Biochemist: The target is a bacterial ribbon-helix-helix antitoxin domain, with this sequence: MDKKKQMIEYMVQDLIEIISETQNLEYENAMNLLYNSEIYNKLLDIETGLYRESPAYVYGLLQDEFNFGHIIQAEM
The starting binder is an 84-residue minibinder: MSEVIKRLFKVLNNGDYSEVEKLIKELEEEVKKLPKSKKNIGRAIYGVIVRLEGILESSDITDEDRKNLKKAIKILRKLIEEAQ

In silico complex, binder last:
Amino acid sequence: MDKKKQMIEYMVQDLIEIISETQNLEYENAMNLLYNSEIYNKLLDIETGLYRESPAYVYGLLQDEFNFGHIIQAEM
Amino acid sequence: MSEVIKRLFKVLNNGDYSEVEKLIKELEEEVKKLPKSKKNIGRAIYGVIVRLEGILESSDITDEDRKNLKKAIKILRKLIEEAQ
Repeated sequence: MDKKKQMIEYMVQDLIEIISETQNLEYENAMNLLYNSEIYNKLLDIETGLYRESPAYVYGLLQDEFNFGHIIQAEM
Repeated sequence: MSEVIKRLFKVLNNGDYSEVEKLIKELEEEVKKLPKSKKNIGRAIYGVIVRLEGILESSDITDEDRKNLKKAIKILRKLIEEAQ
């Protein structure tokens, strides 16, 4: 089995749990939120190396994506 | 449906491999009822397959459990093909 693919999928599983617990979301909603994010696309791109980082670090990036885009688009 | 996937990860994290066959059957039945356009289901099933393969590689499990987990992987791979 490809170790990089394994690390990516374990990160995805960890992130879904973190999202569900911290934002009090049902599992399906947490899955959809992650799968639709730009951070998920970057996770799949092995060249980014995000799969080597901690789940907490990557979750911080995910929060920045939501807050940063929300803040930039808040006046629309 | 996502609740079955959540339960699968929970029992796999706890090492309760005896529950896996039952949960795979529940997942198979639920996936057959869903429209084929549910791409996030395929992504979630792939995650379960990867977790099962990781267990087969690095866990010291019984021959019975190993046989059952390999069978589960075959079922899940077929479900991904049908769910796309």
Every structure and outcome discussed here is computed, not measured, so real binding could turn out differently. The first round puts three replacements on helix 3 of the binder: N40K, G54R and E57D. Do they raise, lower or preserve predicted binding?

Structural biologist: They lower it, by a large predicted margin, so the starting design remains the running best. There, the binder's N40 hydrogen-bonds to the target's N32 and rests against Y35, while G54 and E57 only graze the target around M1 and Q6. With the replacements, the model settles on no reliable pose. Arginine is far bulkier than glycine, so crowding at 54 may contribute, but the three changes can't be separated.

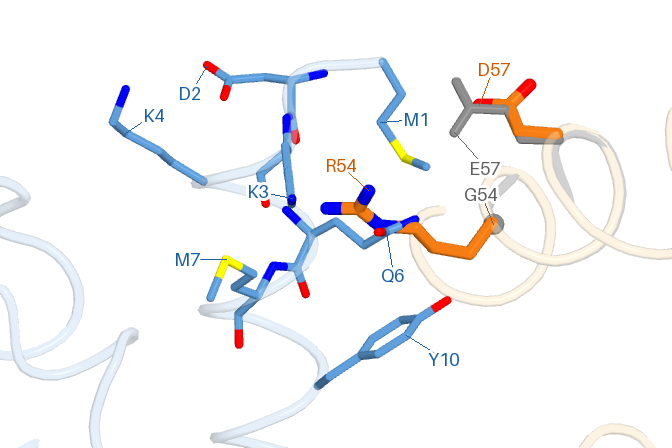
Close-up of G54R and E57D laid onto the earlier design's pose, with old side chains gray, new ones orange and target residues, including M1, Q6 and Y10, blue. In every panel, a dashed line is a polar contact in that particular model; the text goes by what most predictions agree on, which may be fewer bonds.

Biochemist: Next comes K6F on helix 1, together with E53M and G54I on helix 3. A predicted gain or a loss?

Structural biologist: A loss, and again a large one in the predictions. In the running best, the binder's K6 lies against the target's Y27, E53 touches M1, and G54 sits lightly near M1, Q6 and Y10. The variant has no trustworthy pose, so there are no new contacts to compare. All three replacements swap a charged or tiny residue for a greasy one, which possibly suits this partly polar surface poorly.

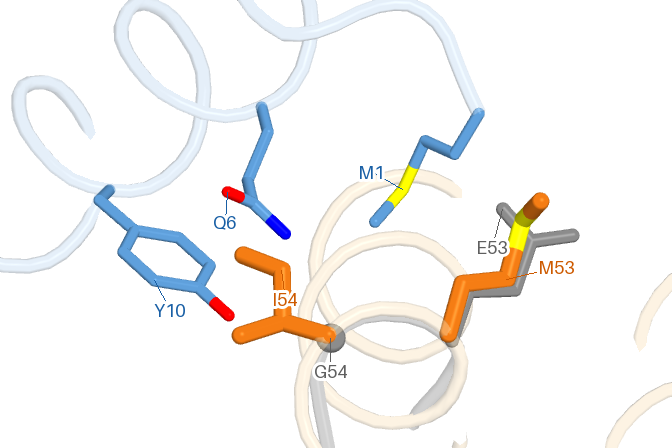
Close-up of G54I and E53M laid onto the earlier design's pose, with target residues M1, Q6 and Y10.

Biochemist: The third round combines F9S on helix 1, K38Y in the loop before helix 3, and R43M on helix 3. Where does that variant land relative to the running best?

Structural biologist: Far below it, by prediction. The binder's F9 sits against the target's Q13, and R43 against Y35 and Y40; K38 makes no lasting contact. The model can't place the variant with confidence. Serine is much smaller than phenylalanine, so lost contact area at 9 is a likely factor, though R43M changes a contact residue too.

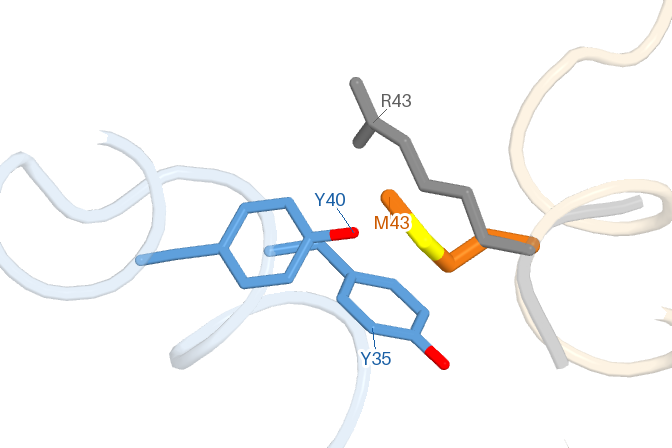
Close-up of R43M laid onto the earlier design's pose, with target residues Y35 and Y40.

Biochemist: Now two replacements on helix 1, I5W and K6R. Do they raise, lower or preserve predicted binding?

Structural biologist: They raise it, and both carry forward into a new running best. I5 only brushes the target's Y27, whereas W5 lies firmly against Y27 and M31. R6 keeps the contact with Y27 that K6 had. The binder's S2 also gains a hydrogen bond to the backbone of Y27, while Y46 loses its contact with E9. The large aromatic ring of tryptophan probably suits Y27 and M31, but the pair is only modelled together.

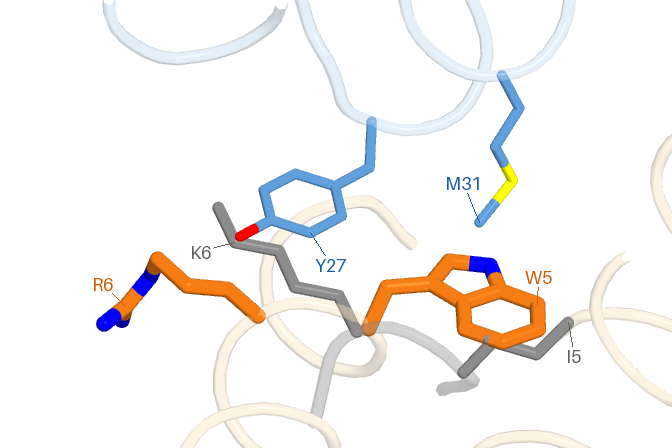
Close-up of I5W and K6R, with target residues Y27 and M31.

Biochemist: On that design, R43Q, A44L and E57L all fall on helix 3. A gain or a loss?

Structural biologist: A loss, predicted to be large. In the running best, R43's side chain hydrogen-bonds to the backbone of the target's Y35. The binder's A44 nestles against M31 and Y35, and E57 meets M1. The variant yields no dependable pose. Leucine may simply be too big where alanine sits so close, though any of the three could be at fault.

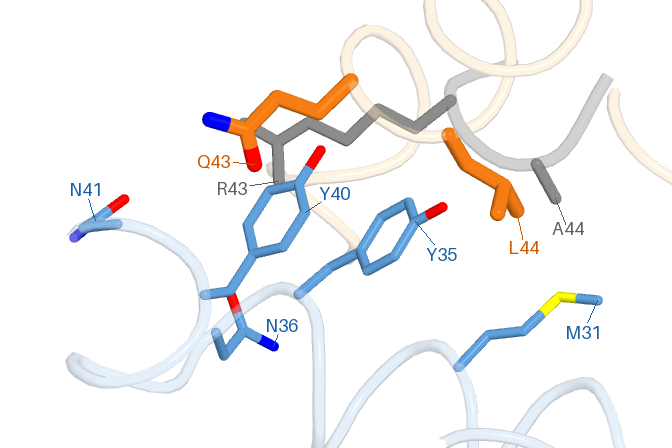
Close-up of A44L and R43Q, with target residues M31, Y35, N36, Y40 and N41.

Biochemist: R43 changes again, this time as R43Y, alongside I41A on the same helix. Where does the variant land?

Structural biologist: Far below the running best in the predictions, even though the model does give a pose. Y43 lies against the target's Y35 and Y40, but the hydrogen bond from R43 to the backbone of Y35 is gone. A41 loses the light touch that I41 had on E28 and M31. The binder's F9 also lets go of E17. Alanine's smaller side chain likely explains the gap at 41; the share of each replacement is unknown.

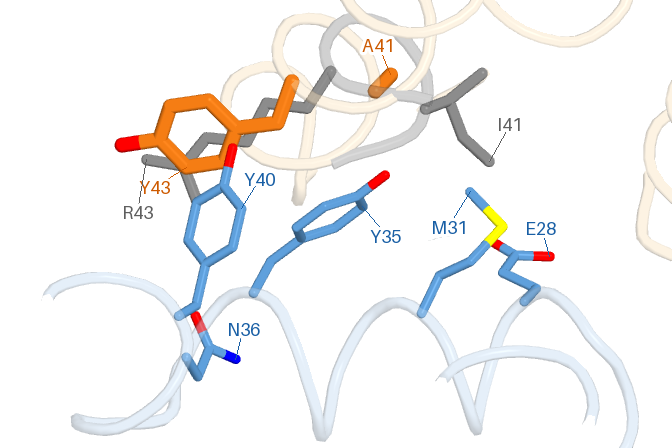
Close-up of R43Y and I41A, with target residues E28, M31, Y35, N36 and Y40.

Biochemist: Two more on helix 3: V48M and E53A. Do they raise, lower or preserve binding?

Structural biologist: They lower it, with a large predicted drop that the contacts don't explain. Position 48 grazes the target's Q13 before and after, and position 53 has no lasting contact either way. Elsewhere the changes are mixed: the binder's R43 reaches Y40, while Y46 loses a hydrogen bond to K5 and V50 loses its contact with the same lysine.

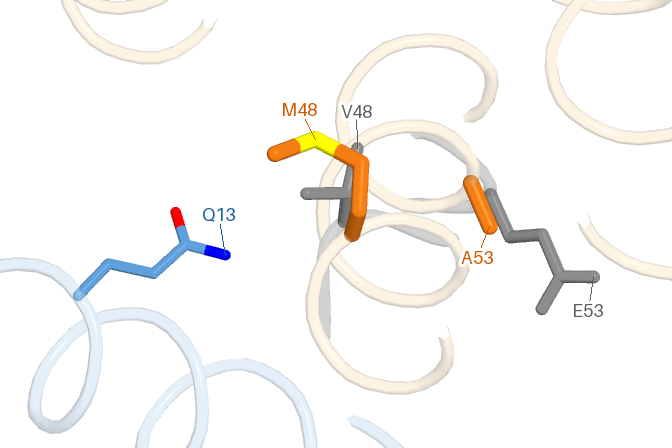
Close-up of E53A and V48M, with target residue Q13.

Biochemist: Then R6Y and F9M on helix 1, with A44L on helix 3. A predicted gain or a loss?

Structural biologist: A loss, and a large one. In the running best, R6 lies along the target's Y27, and F9 is surrounded by Q13, I16, E17 and Y27. A44 again sits against M31 and Y35. No reliable pose comes out for the variant. As before, leucine's extra bulk at 44 is a plausible problem, but F9M and R6Y disturb contact residues as well.

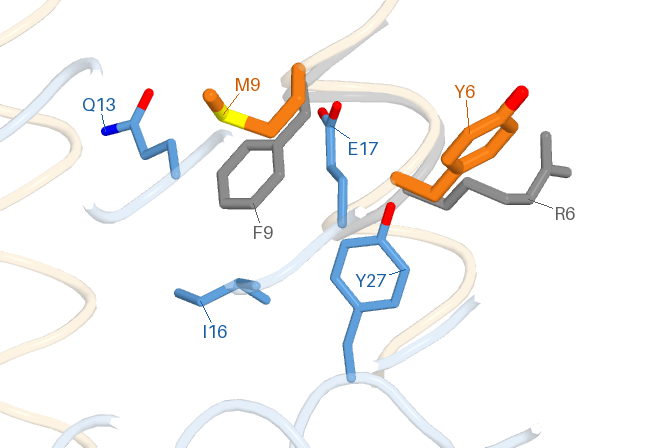
Close-up of F9M and R6Y laid onto the earlier design's pose, with target residues Q13, I16, E17 and Y27.

Biochemist: The next round has W5F and F9K on helix 1 and R51L on helix 3. Where does it land relative to the running best?

Structural biologist: Far below it, by prediction. F5 keeps the target's Y27 but loses M31, probably because phenylalanine is smaller than tryptophan. K9 forms salt bridges with the target's D14 and E17, yet gives up the broad contact F9 had. L51 touches Q6, E9 and Y10 but loses R51's hydrogen bond to Q13. The new salt bridges don't rescue the combination.

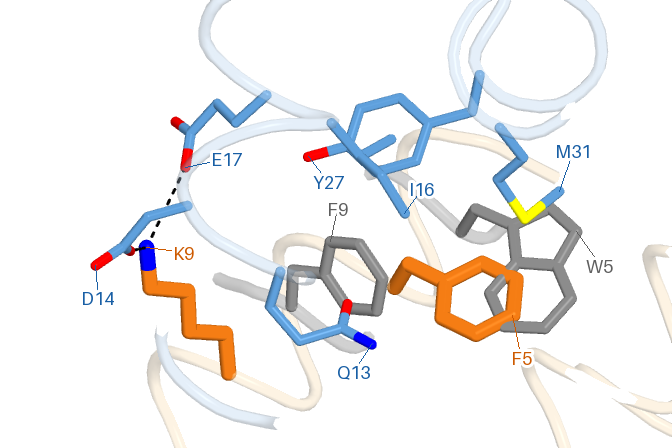
Close-up of F9K and W5F, with target residues Q13, D14, I16, E17, Y27 and M31.

Biochemist: Now S2E near the start of helix 1 and S58F toward the end of helix 3. Do they raise, lower or preserve predicted binding?

Structural biologist: They raise it, and both are kept in the new running best. F58 now covers the target's M1, where S58 touched nothing; a large nonpolar ring facing methionine is a sensible match. E2 contacts E26 and Y27 and keeps the hydrogen bond to the backbone of Y27, though its negative charge sits near that of E26. The binder's K38 also gains a salt bridge with E28. Which replacement matters more isn't resolved.

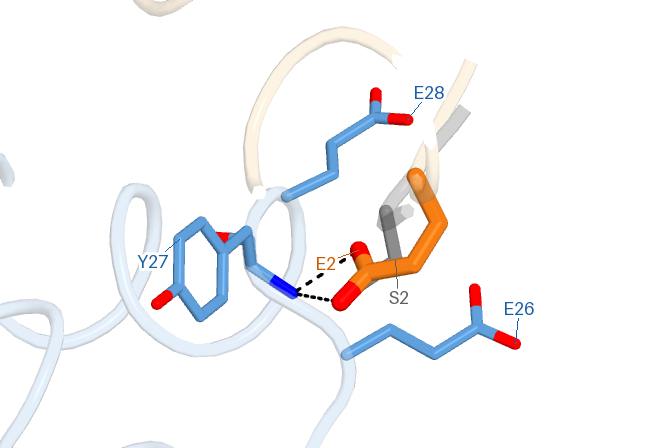
Close-up of S2E, with target residues E26, Y27 and E28.

Biochemist: E2R and R6N on helix 1 come with F58A on helix 3. A gain or a loss?

Structural biologist: A loss, again predicted to be large. E2R removes the like charge near the target's E26, but the variant has no trustworthy pose, so any benefit can't be seen. R6 had been lying against Y27 and F58 against M1. Alanine is too small to replace much of phenylalanine's surface, which may be part of the cost.

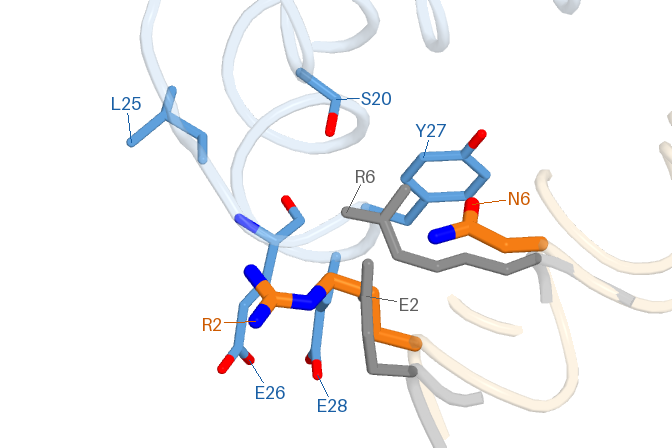
Close-up of E2R and R6N laid onto the earlier design's pose, with target residues S20, L25, E26, Y27 and E28.

Biochemist: Next, W5I on helix 1 with Y46H and E53G on helix 3. Where does this variant land?

Structural biologist: Far below the running best, in the predictions. I5 has no lasting contact, whereas W5 held the target's Y27 and M31. G53 loses E53's contact with M1, and H46 only skims E9. The whole pose shifts, and the binder's E2 loses its contacts with E26 while N40 picks up E28 and M31. Isoleucine's smaller, non-aromatic side chain is a likely contributor.

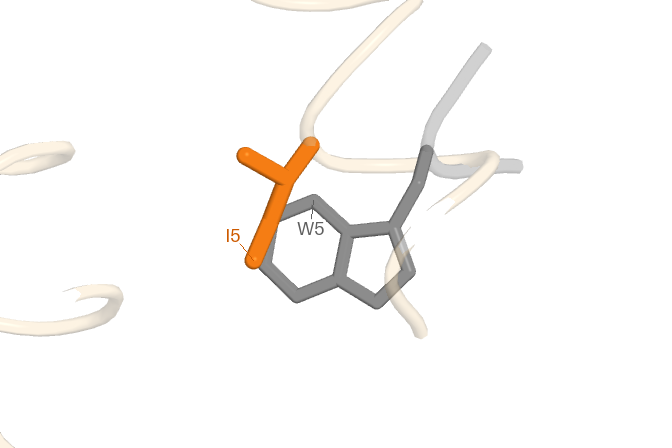
Close-up of W5I, with the old binder laid onto the new pose and no target residue close enough to be drawn.

Biochemist: A round entirely on helix 1: E2S, W5L and F9Y. Do they raise, lower or preserve binding?

Structural biologist: They lower it, by a large predicted margin. L5 keeps the target's M31 but loses Y27. Y9 touches only Q13, where F9 also reached I16, E17 and Y27 and made a backbone hydrogen bond to Q13. S2 still contacts Y27. The binder's R6 gains a salt bridge with E17, which isn't enough to compensate. Tyrosine's added polar group may fit less well at 9, but three changes are mixed here.

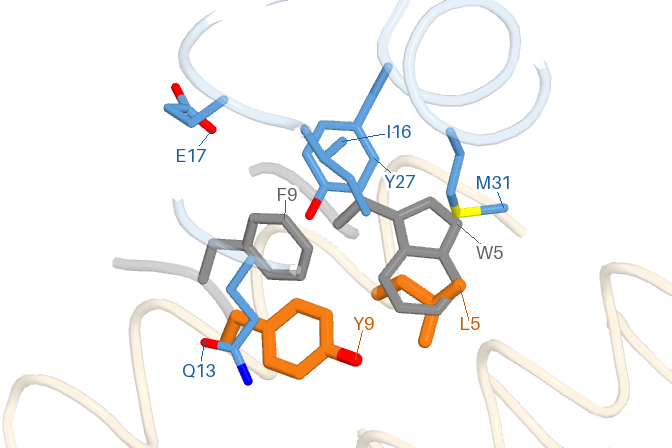
Close-up of F9Y and W5L, with target residues Q13, I16, E17, Y27 and M31.

Biochemist: R6M on helix 1 joins A44N on helix 3. A predicted gain or a loss?

Structural biologist: A loss, a plain one this time. M6 still lies against the target's Y27. N44 gains hydrogen bonds to the backbone of E28 and N32 but gives up Y35. The pose shifts, and the binder's W5 trades its contact with Y27 for a hydrogen bond to E28. Asparagine is larger and more polar than alanine, so it possibly pushes helix 3 out of place.

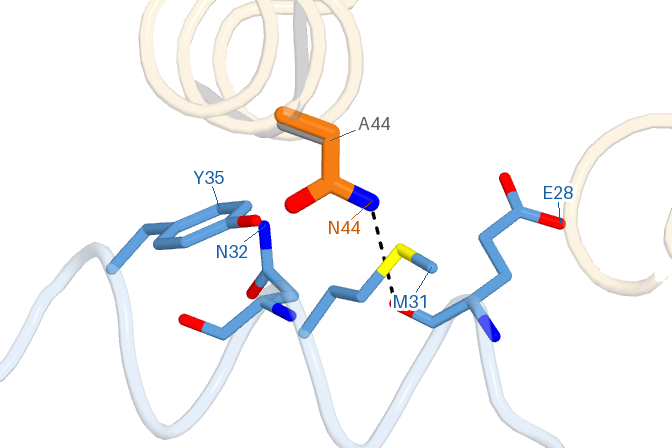
Close-up of A44N, with the old binder laid onto the new pose and target residues E28, M31, N32 and Y35.

Biochemist: Three replacements follow: N13D at the end of helix 1, K38N in the loop and G42A on helix 3. Where do they land relative to the running best?

Structural biologist: Above it, by prediction, so all three carry forward. The contacts don't show why. D13 keeps a hydrogen bond to the target's Q13 but loses the one to E17 and now puts a like charge beside it. N38 gives up K38's salt bridge with E28. Position 42 touches nothing in either design. Alanine generally favors a helix more than glycine does, so the benefit may lie within the binder itself.

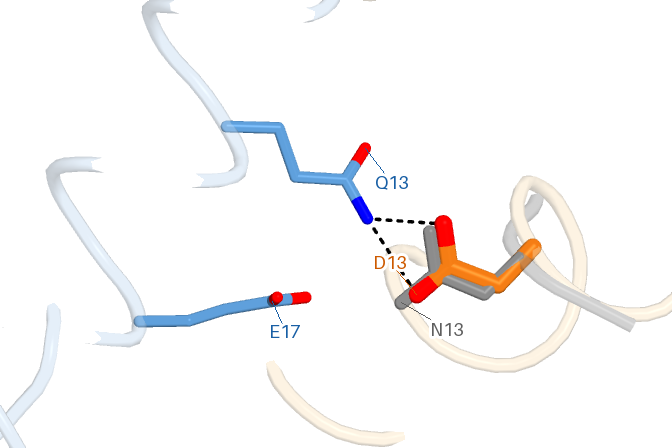
Close-up of N13D, with target residues Q13 and E17.

Biochemist: On helix 3, R51Y and E57M. Do they raise, lower or preserve predicted binding?

Structural biologist: They lower it, and the predicted drop is large. R51 lies against the target's E9 and Y10 and hydrogen-bonds to Q13, while E57 contacts M1. The variant has no dependable pose. Tyrosine lacks arginine's positive charge, which probably suits the neighborhood of E9, but E57M may also play a part.

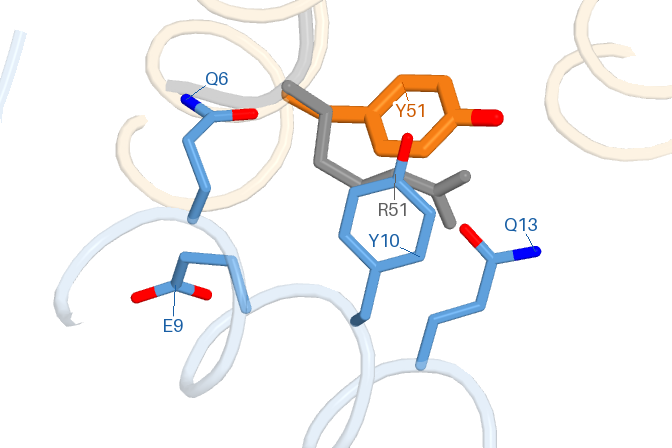
Close-up of R51Y laid onto the earlier design's pose, with target residues Q6, E9, Y10 and Q13.

Biochemist: D13N now reverses one recent change, and G54Y is added on helix 3. A gain or a loss?

Structural biologist: A loss, of plain size in the predictions. N13 recovers its hydrogen bond to the target's E17, and Y54 makes fuller contact with Q6 than G54 did. Yet the binder's V50 loses its backbone hydrogen bond to Q6, and R51 loses E9. Tyrosine's bulk at 54 may disturb those neighbors.

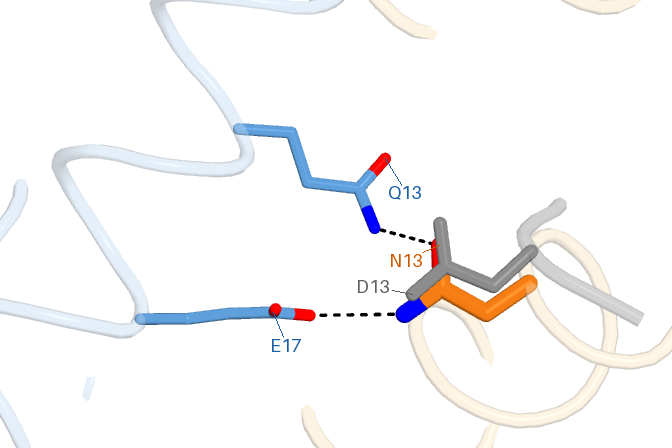
Close-up of D13N, with target residues Q13 and E17.

Biochemist: The same pair returns with D63E added on helix 4. Where does that variant land?

Structural biologist: Below the running best again, by a plain predicted margin. Position 63 has no lasting contact with the target as either residue, so D63E offers no visible remedy. Y54 reaches the target's Q6 and Y10, but V50 and R51 show the same losses as before, and the binder's F9 loses its backbone hydrogen bond to Q13. Bulk at 54 remains a reasonable suspect.

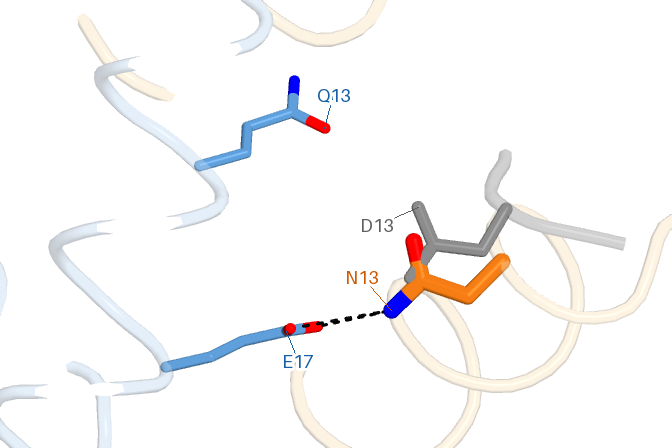
Close-up of D13N in the variant that also carries G54Y and D63E, with target residues Q13 and E17.

Biochemist: And W5L on helix 1 with G54Y on helix 3: do they raise, lower or preserve binding?

Structural biologist: They lower it, with a large predicted drop. L5 has no lasting contact, so W5's hold on the target's Y27 and M31 disappears. Y54 only skims Q6 and Y10. The pose shifts, and the binder's E2 loses E26 and Y27. Leucine's lack of an aromatic ring probably hurts at 5, though G54Y is present too.

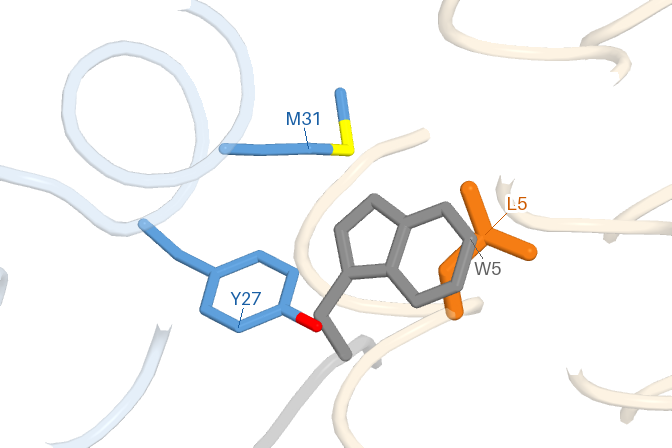
Close-up of W5L, with target residues Y27 and M31.

Biochemist: Which design finishes as the overall best?

Structural biologist: The one carrying S2E, I5W, K6R, N13D, K38N, G42A and S58F. It is predicted to bind far better than the start, with a confident modelled interface: MEEVWRRLFKVLDNGDYSEVEKLIKELEEEVKKLPKSNKNIARAIYGVIVRLEGILEFSDITDEDRKNLKKAIKILRKLIEEAQ

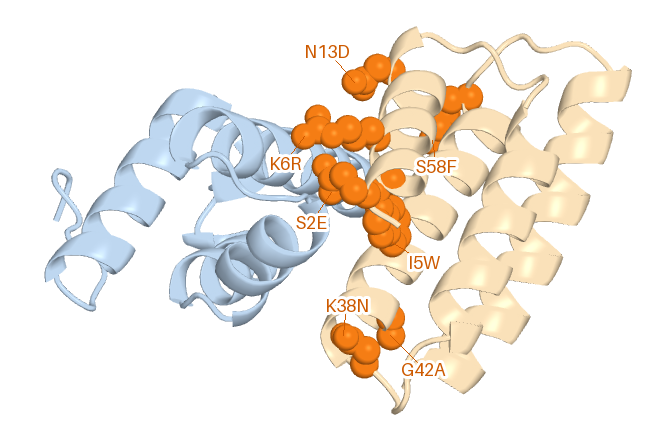
The whole final complex, with the target pale blue, the binder pale orange and the side chains that differ from the start shown as orange spheres.

Biochemist: So what does this target want from a binder?

Structural biologist: The predictions favor a large aromatic anchor on helix 1. Tryptophan at 5 covers the target's Y27 and M31, and every variant with phenylalanine, isoleucine or leucine there falls far behind. Phenylalanine at 9 fits among Q13, I16, E17 and Y27; serine, methionine, lysine and tyrosine all appear in losing combinations. Arginine at 6 is a good partner for Y27.

On helix 3, the predictions favor arginine at 43, by Y35 and Y40, and at 51, by E9, Y10 and Q13. They favor a small alanine at 44 and asparagine at 40, where it can hydrogen-bond to N32 and N36. Phenylalanine at 58 gives M1 a nonpolar partner.

Biochemist: And what should a designer avoid?

Structural biologist: Bulk at 44 and 54: leucine or asparagine at the first, and arginine, isoleucine or tyrosine at the second, all sit in losing variants. Trading away E57 also never helps. Nor is an added contact or salt bridge a guarantee, as F9K and G54Y show. Most of these lessons come from combined replacements, so they are leads, not proofs. Glutamate at 2 and aspartate at 13 are the least certain: both belong to the best design, yet each places a negative charge near one of the target's glutamates.